A tryptophan in a loop, close to several tyrosines, marked the binding site on this target, a Tudor-knot domain-containing protein from Strongyloidea. The binder was an antibody Fv. Its structures and outcomes were all computed, with no affinity measurements behind them.

Target sequence: MGAKKDMKKYEVNEKVLCKHGQYYYEAKIIEIAEEDGETVYIVHYQGWHKRYDERITASETAEMFLPFTEENVARCKVGLVTFVIM

Starting design: VH: EVQLVESGGDLVKPGGSLKLSCAASGFIPDPLSMSWVRQTPDKRLEWVATIILDDGETYYPDTVKGRFTISRDNAKNTLYLQMSSLKSEDTAMYYCTRGGPTGVGYTDTFDYWGQGTSVTVSS VL: NIMMTQSPSSLAVSAGEKVTMNCKSSQSLLFSNDGTNYLAWYQQKPGQSPKLLIYWASTRASGVPDRFTGSGSGTDFTLTISSVQTEDLAVYYCHQDYDGDYYTFGGGTKLEIK

Modelled complex:
């Protein structure tokens, strides 16, 4: 079972692309918590109201986060990323 | 293309009830929220209800809280506004709106508006 | 609640002239965590529904001509039309969505073309 081998630790104020629905959006980790022995990241989507802030567990990050790179940001701004995740 | 079409506006007496509908289509991606915004005869805009599509949470200003209920039917992609205990100051053009931009970044801005449906509350 | 005040209430200019209108909020609309001002501008032409013009204080919505510029931060915001066209005849509204469970609009600025 290789599910945990790519778990990156993230820091407060680190930018990521975070999945919401079928798309990835610019987001920032604004808080890190521990719940039931697992790291939980609180993410804020850039320019979204704070009500949409999400709690992403460390084990979820492989699916929910993409690297915040120029290439991936450009794909998200044109809405092309969704075809990859399916 | 995005389309929002309101219906159900009418002339009603004070104390009456009315249910507005908004048929929605063409959303890609689905919005984060949907809202009703009204424009009174003096041309002022007033937000009156929002529903958050993920969790169904609803929000209202004090002016309509307890009298208006926003709801939706996901199967029909239709938004509703149930209005009760109507007052003369509820007279307005009622617009259905979509919250959040389409796929670039989301906010609670109203990026698409329907044509409106007119409600008149008069004795 | 966040009060939104627009000025002037109306103005008239000739086509081709520069127009500036103002919007002031009773509280800061700048969210420090993301550096975003949660302020939008809407245009409503006669007989039409409002249309989103600017969001996040300075970002033009899709299809909005570049003669429209939003600026400002915190409590003071400006909409500028660099060279007014006849089709810009409208009422312009500002709107805050910083307070996520209570949204408010300014009273509008009516732009007329001489």
């Amino acid at each position: 079972m290789g599910a945990k081998k790519d778990m990156k630790k993230y820091e407060v104020n680190e930018k990521v692309l975070c999945k919401h629905g079928q798309y990835y959006y610019e987001a920032k980790i604004i808080e890190i918590a521990e719940e039931d022995g697992e790291t939980v990241y609180i993410v804020h989507y850039q320019g979204w109201h704070k009500r949409y802030d999400e709690r992403i567990t460390a084990s979820e990050t492989a699916e929910m986060f993409l690297p915040f790179t120029e290439e991936n940001v450009a794909r998200c701004k044109v809405g092309l990323v969704t075809f990859v995740i399916m | 293309e995005v389309q929002l079409v309101e219906s159900g506006g009418d002339l009603v007496k004070p104390g009456g009830s009315l249910k507005l509908s908004c048929a929605a289509s063409g959303f890609i991606p689905d919005p984060l929220s949907m809202s009703w915004v009204r424009q009174t005869p003096d041309k002022r805009l007033e937000w009156v209800a929002t529903i958050i599509l993920d969790d169904g949470e609803t929000y209202y200003p004090d002016t309509v809280k307890g009298r208006f209920t926003i709801s939706r039917d996901n199967a029909k992609n239709t938004l509703y506004l149930q209005m009760s205990s109507l007052k003369s100051e509820d007279t307005a053009m009622y617009y259905c709106t979509r919250g959040g931009p389409t796929g670039v970044g989301y906010t609670d801005t109203f990026d698409y508006w329907g044509q409106g449906t007119s409600v008149t509350v008069s004795s | 609640n966040i009060m939104m005040t627009q000025s002037p209430s109306s103005l008239a200019v000739s086509a081709g002239e520069k127009v500036t209108m103002n919007c002031k909020s009773s509280q800061s609309l700048l969210f420090s965590n993301d550096g975003t001002n949660y302020l939008a501008w809407y245009q409503q032409k006669p007989g039409q529904s409002p249309k989103l013009l600017i969001y996040w204080a300075s970002t033009r919505a899709s299809g909005v001509p570049d003669r429209f510029t939003g600026s400002g931060s915190g409590t003071d915001f400006t909409l500028t039309i660099s060279s007014v066209q006849t089709e810009d005849l409208a009422v312009y509204y500002c709107h805050q969505d910083y307070d996520g469970d209570y949204y408010t609009f300014g009273g509008g600025t009516k732009l007329e073309i001489k």

Each chain is numbered sequentially. Antibody residues are labelled heavy or light, and the rest belong to the target. At the outset, heavy L32, heavy Y106 and light Y38 surrounded the tryptophan, W48, while light CDR-L1 ran along H44, Q46 and G47.

## Candidate 1

Light F31E + T36I altered two CDR-L1 residues: the phenylalanine had rested on H44, and the threonine had hydrogen-bonded to Q46 and lain against G47. The pair came out ahead in the prediction and entered the working design. Both new side chains only grazed the target, but light N33 now packed against I30 and H44. The loop may have settled better, though neither substitution could be credited individually.

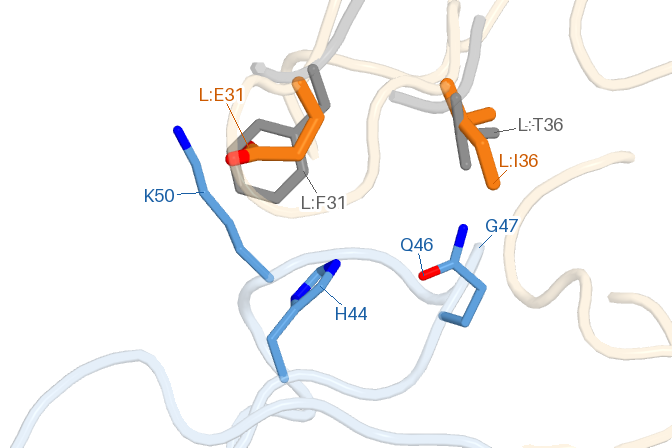
Light F31E + T36I near H44, Q46, G47 and K50, with old side chains gray, new ones orange and target residues blue. These views use one predicted model apiece and draw its polar contacts as dashes; the discussion ignores those that don't recur across predictions.

## Candidate 2

Heavy D111Y + light D101E replaced two CDR3 aspartates, the first without steady target contact and the second just brushing R51. A large predicted gain followed, and both were kept. Neither position made new contacts, although the backbones of heavy Y106 and light D99 gained hydrogen bonds to W48 and H49, and heavy G105 lost one to W48. The effect was probably indirect, and the contacts did not explain its size.

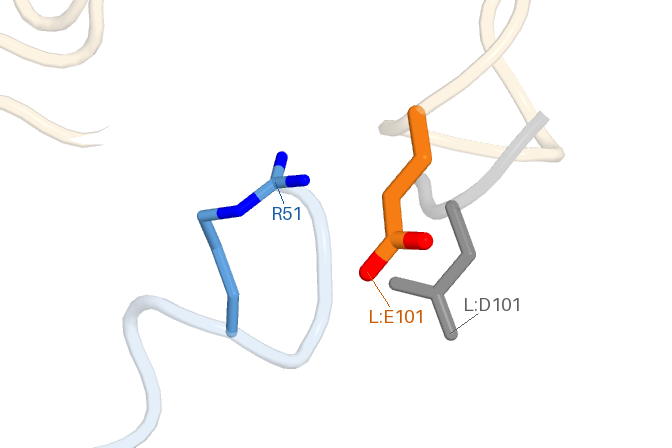
Light D101E beside R51.

## Candidate 3

Heavy P101K removed a CDR-H3 proline that had no lasting contact with the target. The substitution was predicted to be damaging and was dropped. The lysine reached Y25, but the backbone hydrogen bonds from heavy Y106 and light D99 disappeared. In this setting, losing the rigid proline may have unsettled the loop.

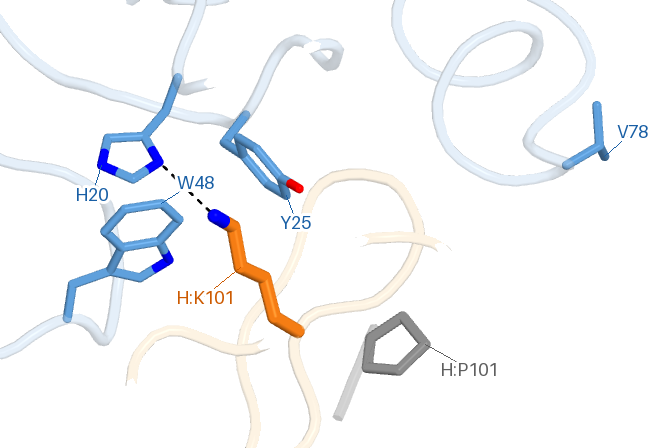
Heavy P101K with H20, Y25, W48 and V78.

## Candidate 4

In light D34Y + D97T, the first aspartate had hydrogen-bonded to H44, Q46 and the G47 backbone, while the second had hardly reached H49. This candidate fell far behind in the prediction and was discarded. Light Y34 packed on I30 and H44, and light T97 made a backbone hydrogen bond to H49. The pose shifted, however, taking heavy Y106 off W48 and heavy P29 off Y23. Loss of the compact polar anchor at light 34 was a plausible cause.

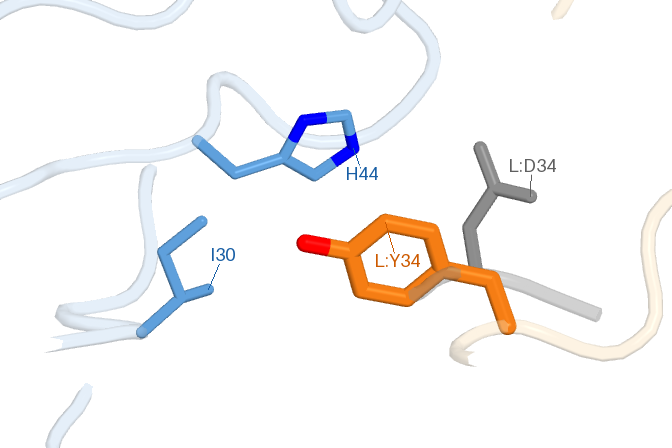
Light D34Y near I30 and H44, with the old binder laid onto the new pose.

## Candidate 5

Heavy P101K + T107I combined the earlier lysine with a second CDR-H3 substitution; neither original residue held the target steadily. Together they were predicted to be advantageous, and both were adopted. Heavy K101 packed against Y23 and Y25 and hydrogen-bonded to the backbones of C76 and K77, an arrangement suited to a long aliphatic chain with a charged tip. Heavy I107 made no steady contact, yet it alone distinguished this candidate from the third. It may have shaped the loop so that the lysine could fit.

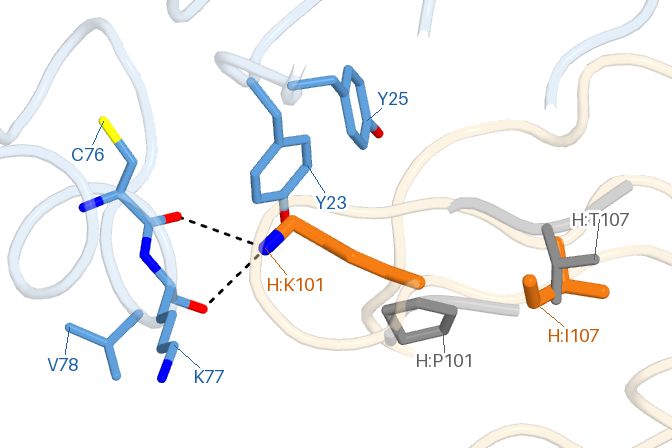
Heavy P101K + T107I with Y23, Y25, C76 and K77.

## Candidate 6

Heavy G103N + Y106R changed a glycine that skimmed K77 and a tyrosine that lay against Y25 and W48. The result was a predicted loss, so the working design stood. The arginine retained those contacts and added a hydrogen bond to Y25, while the asparagine found no stable partner. Heavy K101 lost its packing on Y23 and Y25. Either a second positive charge nearby or the loss of glycine's flexibility could have displaced it.

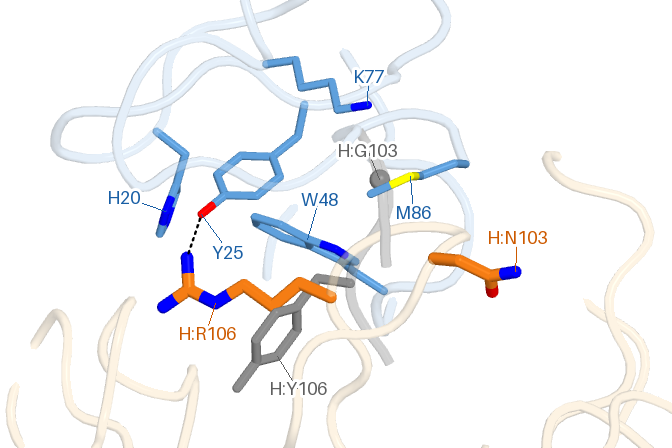
Heavy G103N + Y106R with Y25, W48 and K77.

## Candidate 7

Heavy P29I + light D34K replaced the CDR-H1 proline resting on Y23 and the aspartate bonded to H44 and G47. The pair was inferior by the score and was set aside. The isoleucine still met Y23. The lysine packed on I30 and H44 but lacked the aspartate's side-chain hydrogen bonds, and neighbouring light N33 lost its hold on K28, I30 and H44. That disruption suggested light 34 was the likelier source of the loss.

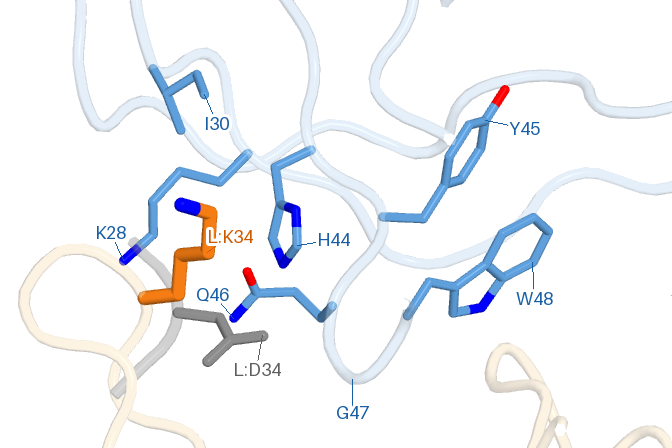
Light D34K among K28, I30, H44, Q46 and G47.

## Candidate 8

Light Y98R exchanged a CDR-L3 tyrosine that by then only grazed H49. It was predicted to be tolerated, without a gain, and was not retained. The arginine was equally marginal, suggesting that the target asked little of this side chain.

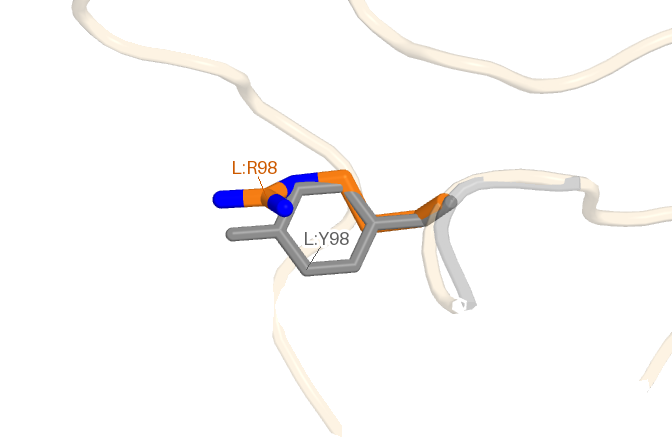
Light Y98R, with no target residue close enough to be drawn.

## Candidate 9

Heavy G105Y added a side chain where a CDR-H3 glycine had made only glancing contact with Y25. It proved superior by the score and joined the working design. The tyrosine hydrogen-bonded to E26 and packed against E26 and Q46. Heavy L32 also gained a backbone hydrogen bond to Y52, while heavy K101 lost its bond to C76. Giving E26 a polar partner was a likely source of the benefit.

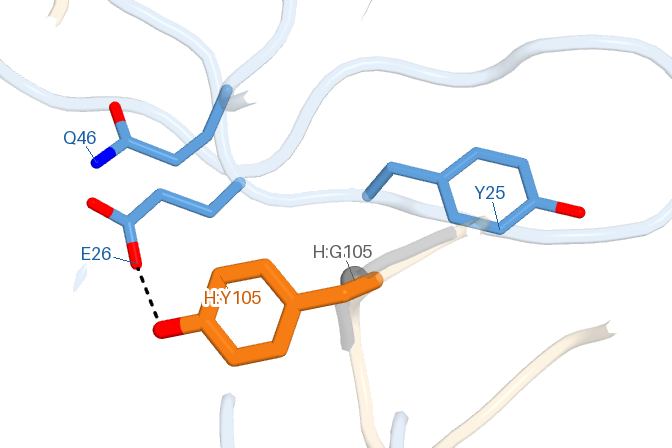
Heavy G105Y with Y25, E26 and Q46.

## Candidate 10

Heavy Y106H + light G100A altered the tyrosine against Y25 and W48 and a CDR-L3 glycine whose backbone bonded to R51. The prediction put this candidate behind, and it was not kept. The histidine preserved the tyrosine's contacts. The alanine touched H49 but gave up the bond to R51, which instead gained a salt bridge with light E101. A smaller, more polar ring may have suited the aromatic patch less well, although the two effects could not be separated.

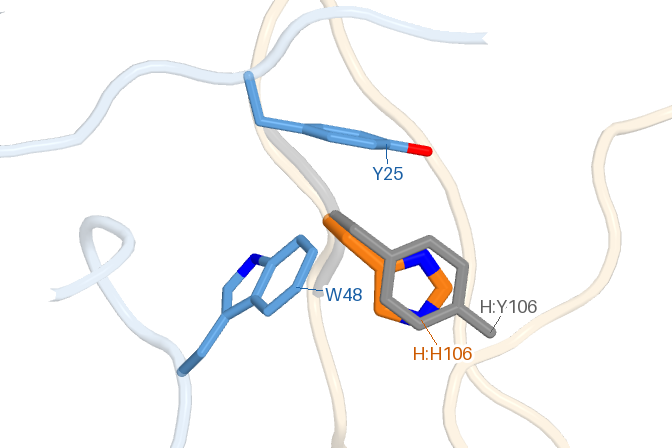
Heavy Y106H against Y25 and W48.

## Candidate 11

Light D99Y + G100Y replaced neighbours whose backbones bonded to H49 and R51, respectively. The predicted outcome was essentially unchanged, and the working design remained. Light Y99 made no steady contact, whereas light Y100 packed on H49 and R51 and hydrogen-bonded to the latter. Heavy D55 also formed a salt bridge with R51, and the light Y98 backbone bonded to H49. New interactions apparently offset those lost.

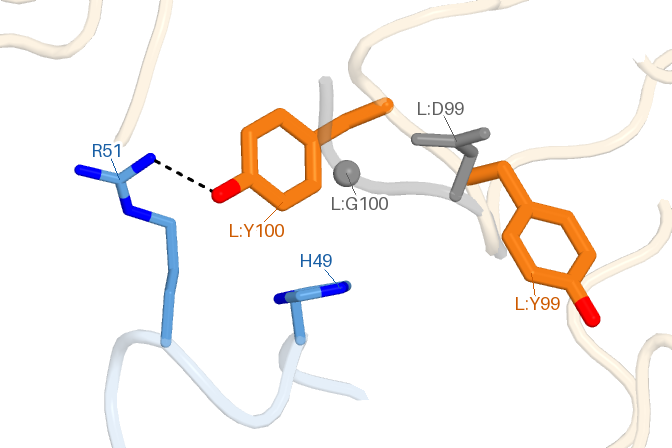
Light D99Y + G100Y near H49 and R51.

## Candidate 12

Heavy D54G + Y59F trimmed two CDR-H2 residues, an aspartate at the fringe of H20 and Y52 and a tyrosine lying against R51. The pair was neutral by the score and was left out. The glycine had no steady contact, while the phenylalanine still packed on R51, so the hydroxyl seemed dispensable.

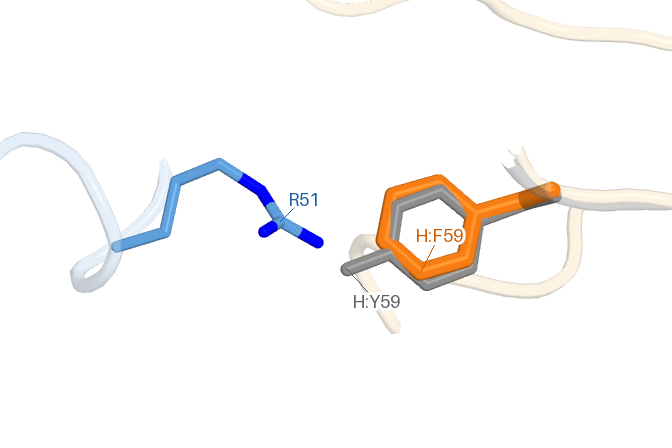
Heavy Y59F beside R51.

## Candidate 13

Heavy Y106F + light N33D changed the ring against Y25 and W48 and the asparagine contacting K28, I30 and H44. These substitutions were predicted to be tolerated but no better, and neither was carried forward. Both preserved the existing contacts, consistent with their similar shapes. Light D33 added a salt bridge to K50 but also approached D53, so attraction and repulsion may have cancelled.

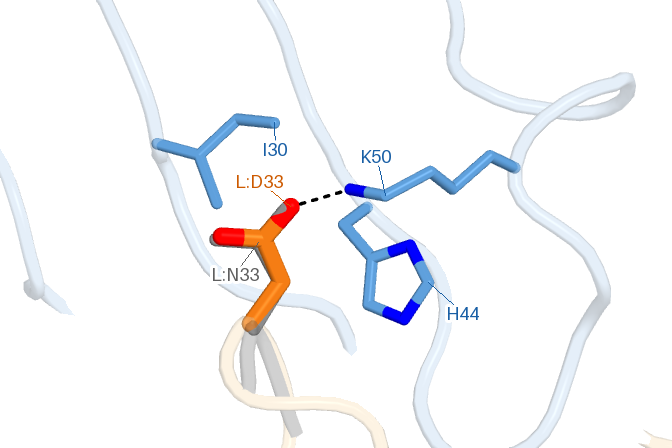
Light N33D with I30, H44 and K50.

## Candidate 14

Heavy Y105N shortened the side chain that bonded to E26 and packed on E26 and Q46. It came out level in the prediction, and the tyrosine stayed. The asparagine kept the hydrogen bond without the packing, which suggested that the polar contact mattered more than the ring.

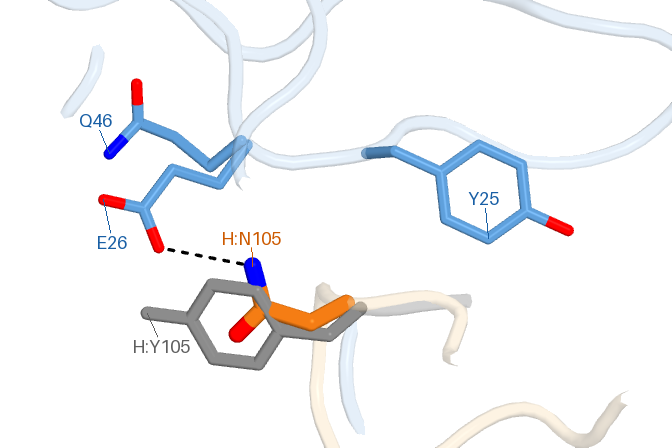
Heavy Y105N with Y25, E26 and Q46.

## Candidate 15

Heavy Y59R + light D34Y replaced the ring on R51 and the aspartate bonded to H44 and G47. A predicted loss resulted, and both were rejected. The arginine placed a positive charge close to R51. The tyrosine spread across E26, A27, K28, H44 and Q46 and bonded to the A27 and K28 backbones, but lost the aspartate's hydrogen bonds. Charge repulsion, the missing anchor or both could have been responsible.

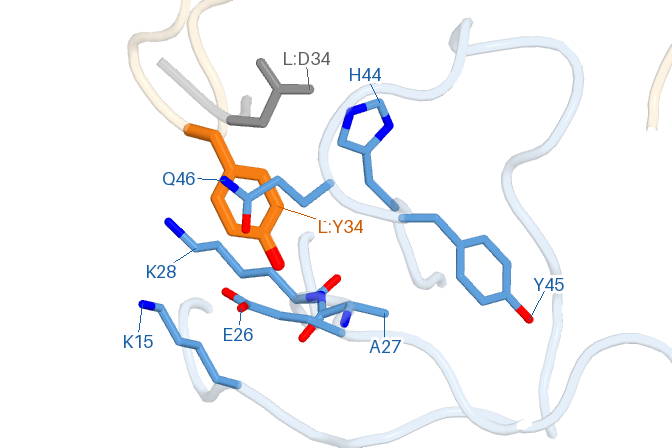
Light D34Y among E26, A27, K28, H44 and Q46.

## What the predictions favored

The best design overall was candidate 9, which carried heavy P101K + G105Y + T107I + D111Y and light F31E + T36I + D101E. It was far superior to the start by the score, and its interface was modelled with confidence.

Final design: VH: EVQLVESGGDLVKPGGSLKLSCAASGFIPDPLSMSWVRQTPDKRLEWVATIILDDGETYYPDTVKGRFTISRDNAKNTLYLQMSSLKSEDTAMYYCTRGGKTGVYYIDTFYYWGQGTSVTVSS VL: NIMMTQSPSSLAVSAGEKVTMNCKSSQSLLESNDGINYLAWYQQKPGQSPKLLIYWASTRASGVPDRFTGSGSGTDFTLTISSVQTEDLAVYYCHQDYDGEYYTFGGGTKLEIK

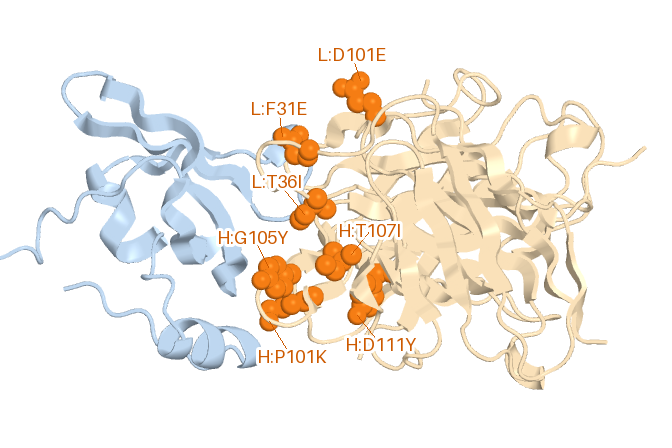
The final complex, with the target pale blue, the binder pale orange and side chains that differ from the start as orange spheres.

The predictions favored nonpolar and aromatic cover around W48 from heavy L32, heavy Y106 and light Y38. At heavy 106, phenylalanine appeared to serve as well as tyrosine. Across Y23 and Y25 they favored lysine at heavy 101, provided isoleucine occupied heavy 107. Heavy V104 supplied a small hydrophobic side chain against L17, V73, C76 and K77, though it was never varied. Heavy 105 was best given a hydrogen-bond partner for E26, either tyrosine or asparagine.

Along H44 and G47, the preference was for aspartate at light 34, with asparagine or aspartate beside it at light 33. Against R51, an uncharged aromatic ring suited heavy 59. The substitutions to avoid, each seen only in combination, were tyrosine or lysine at light 34, arginine or histidine at heavy 106, and arginine at heavy 59.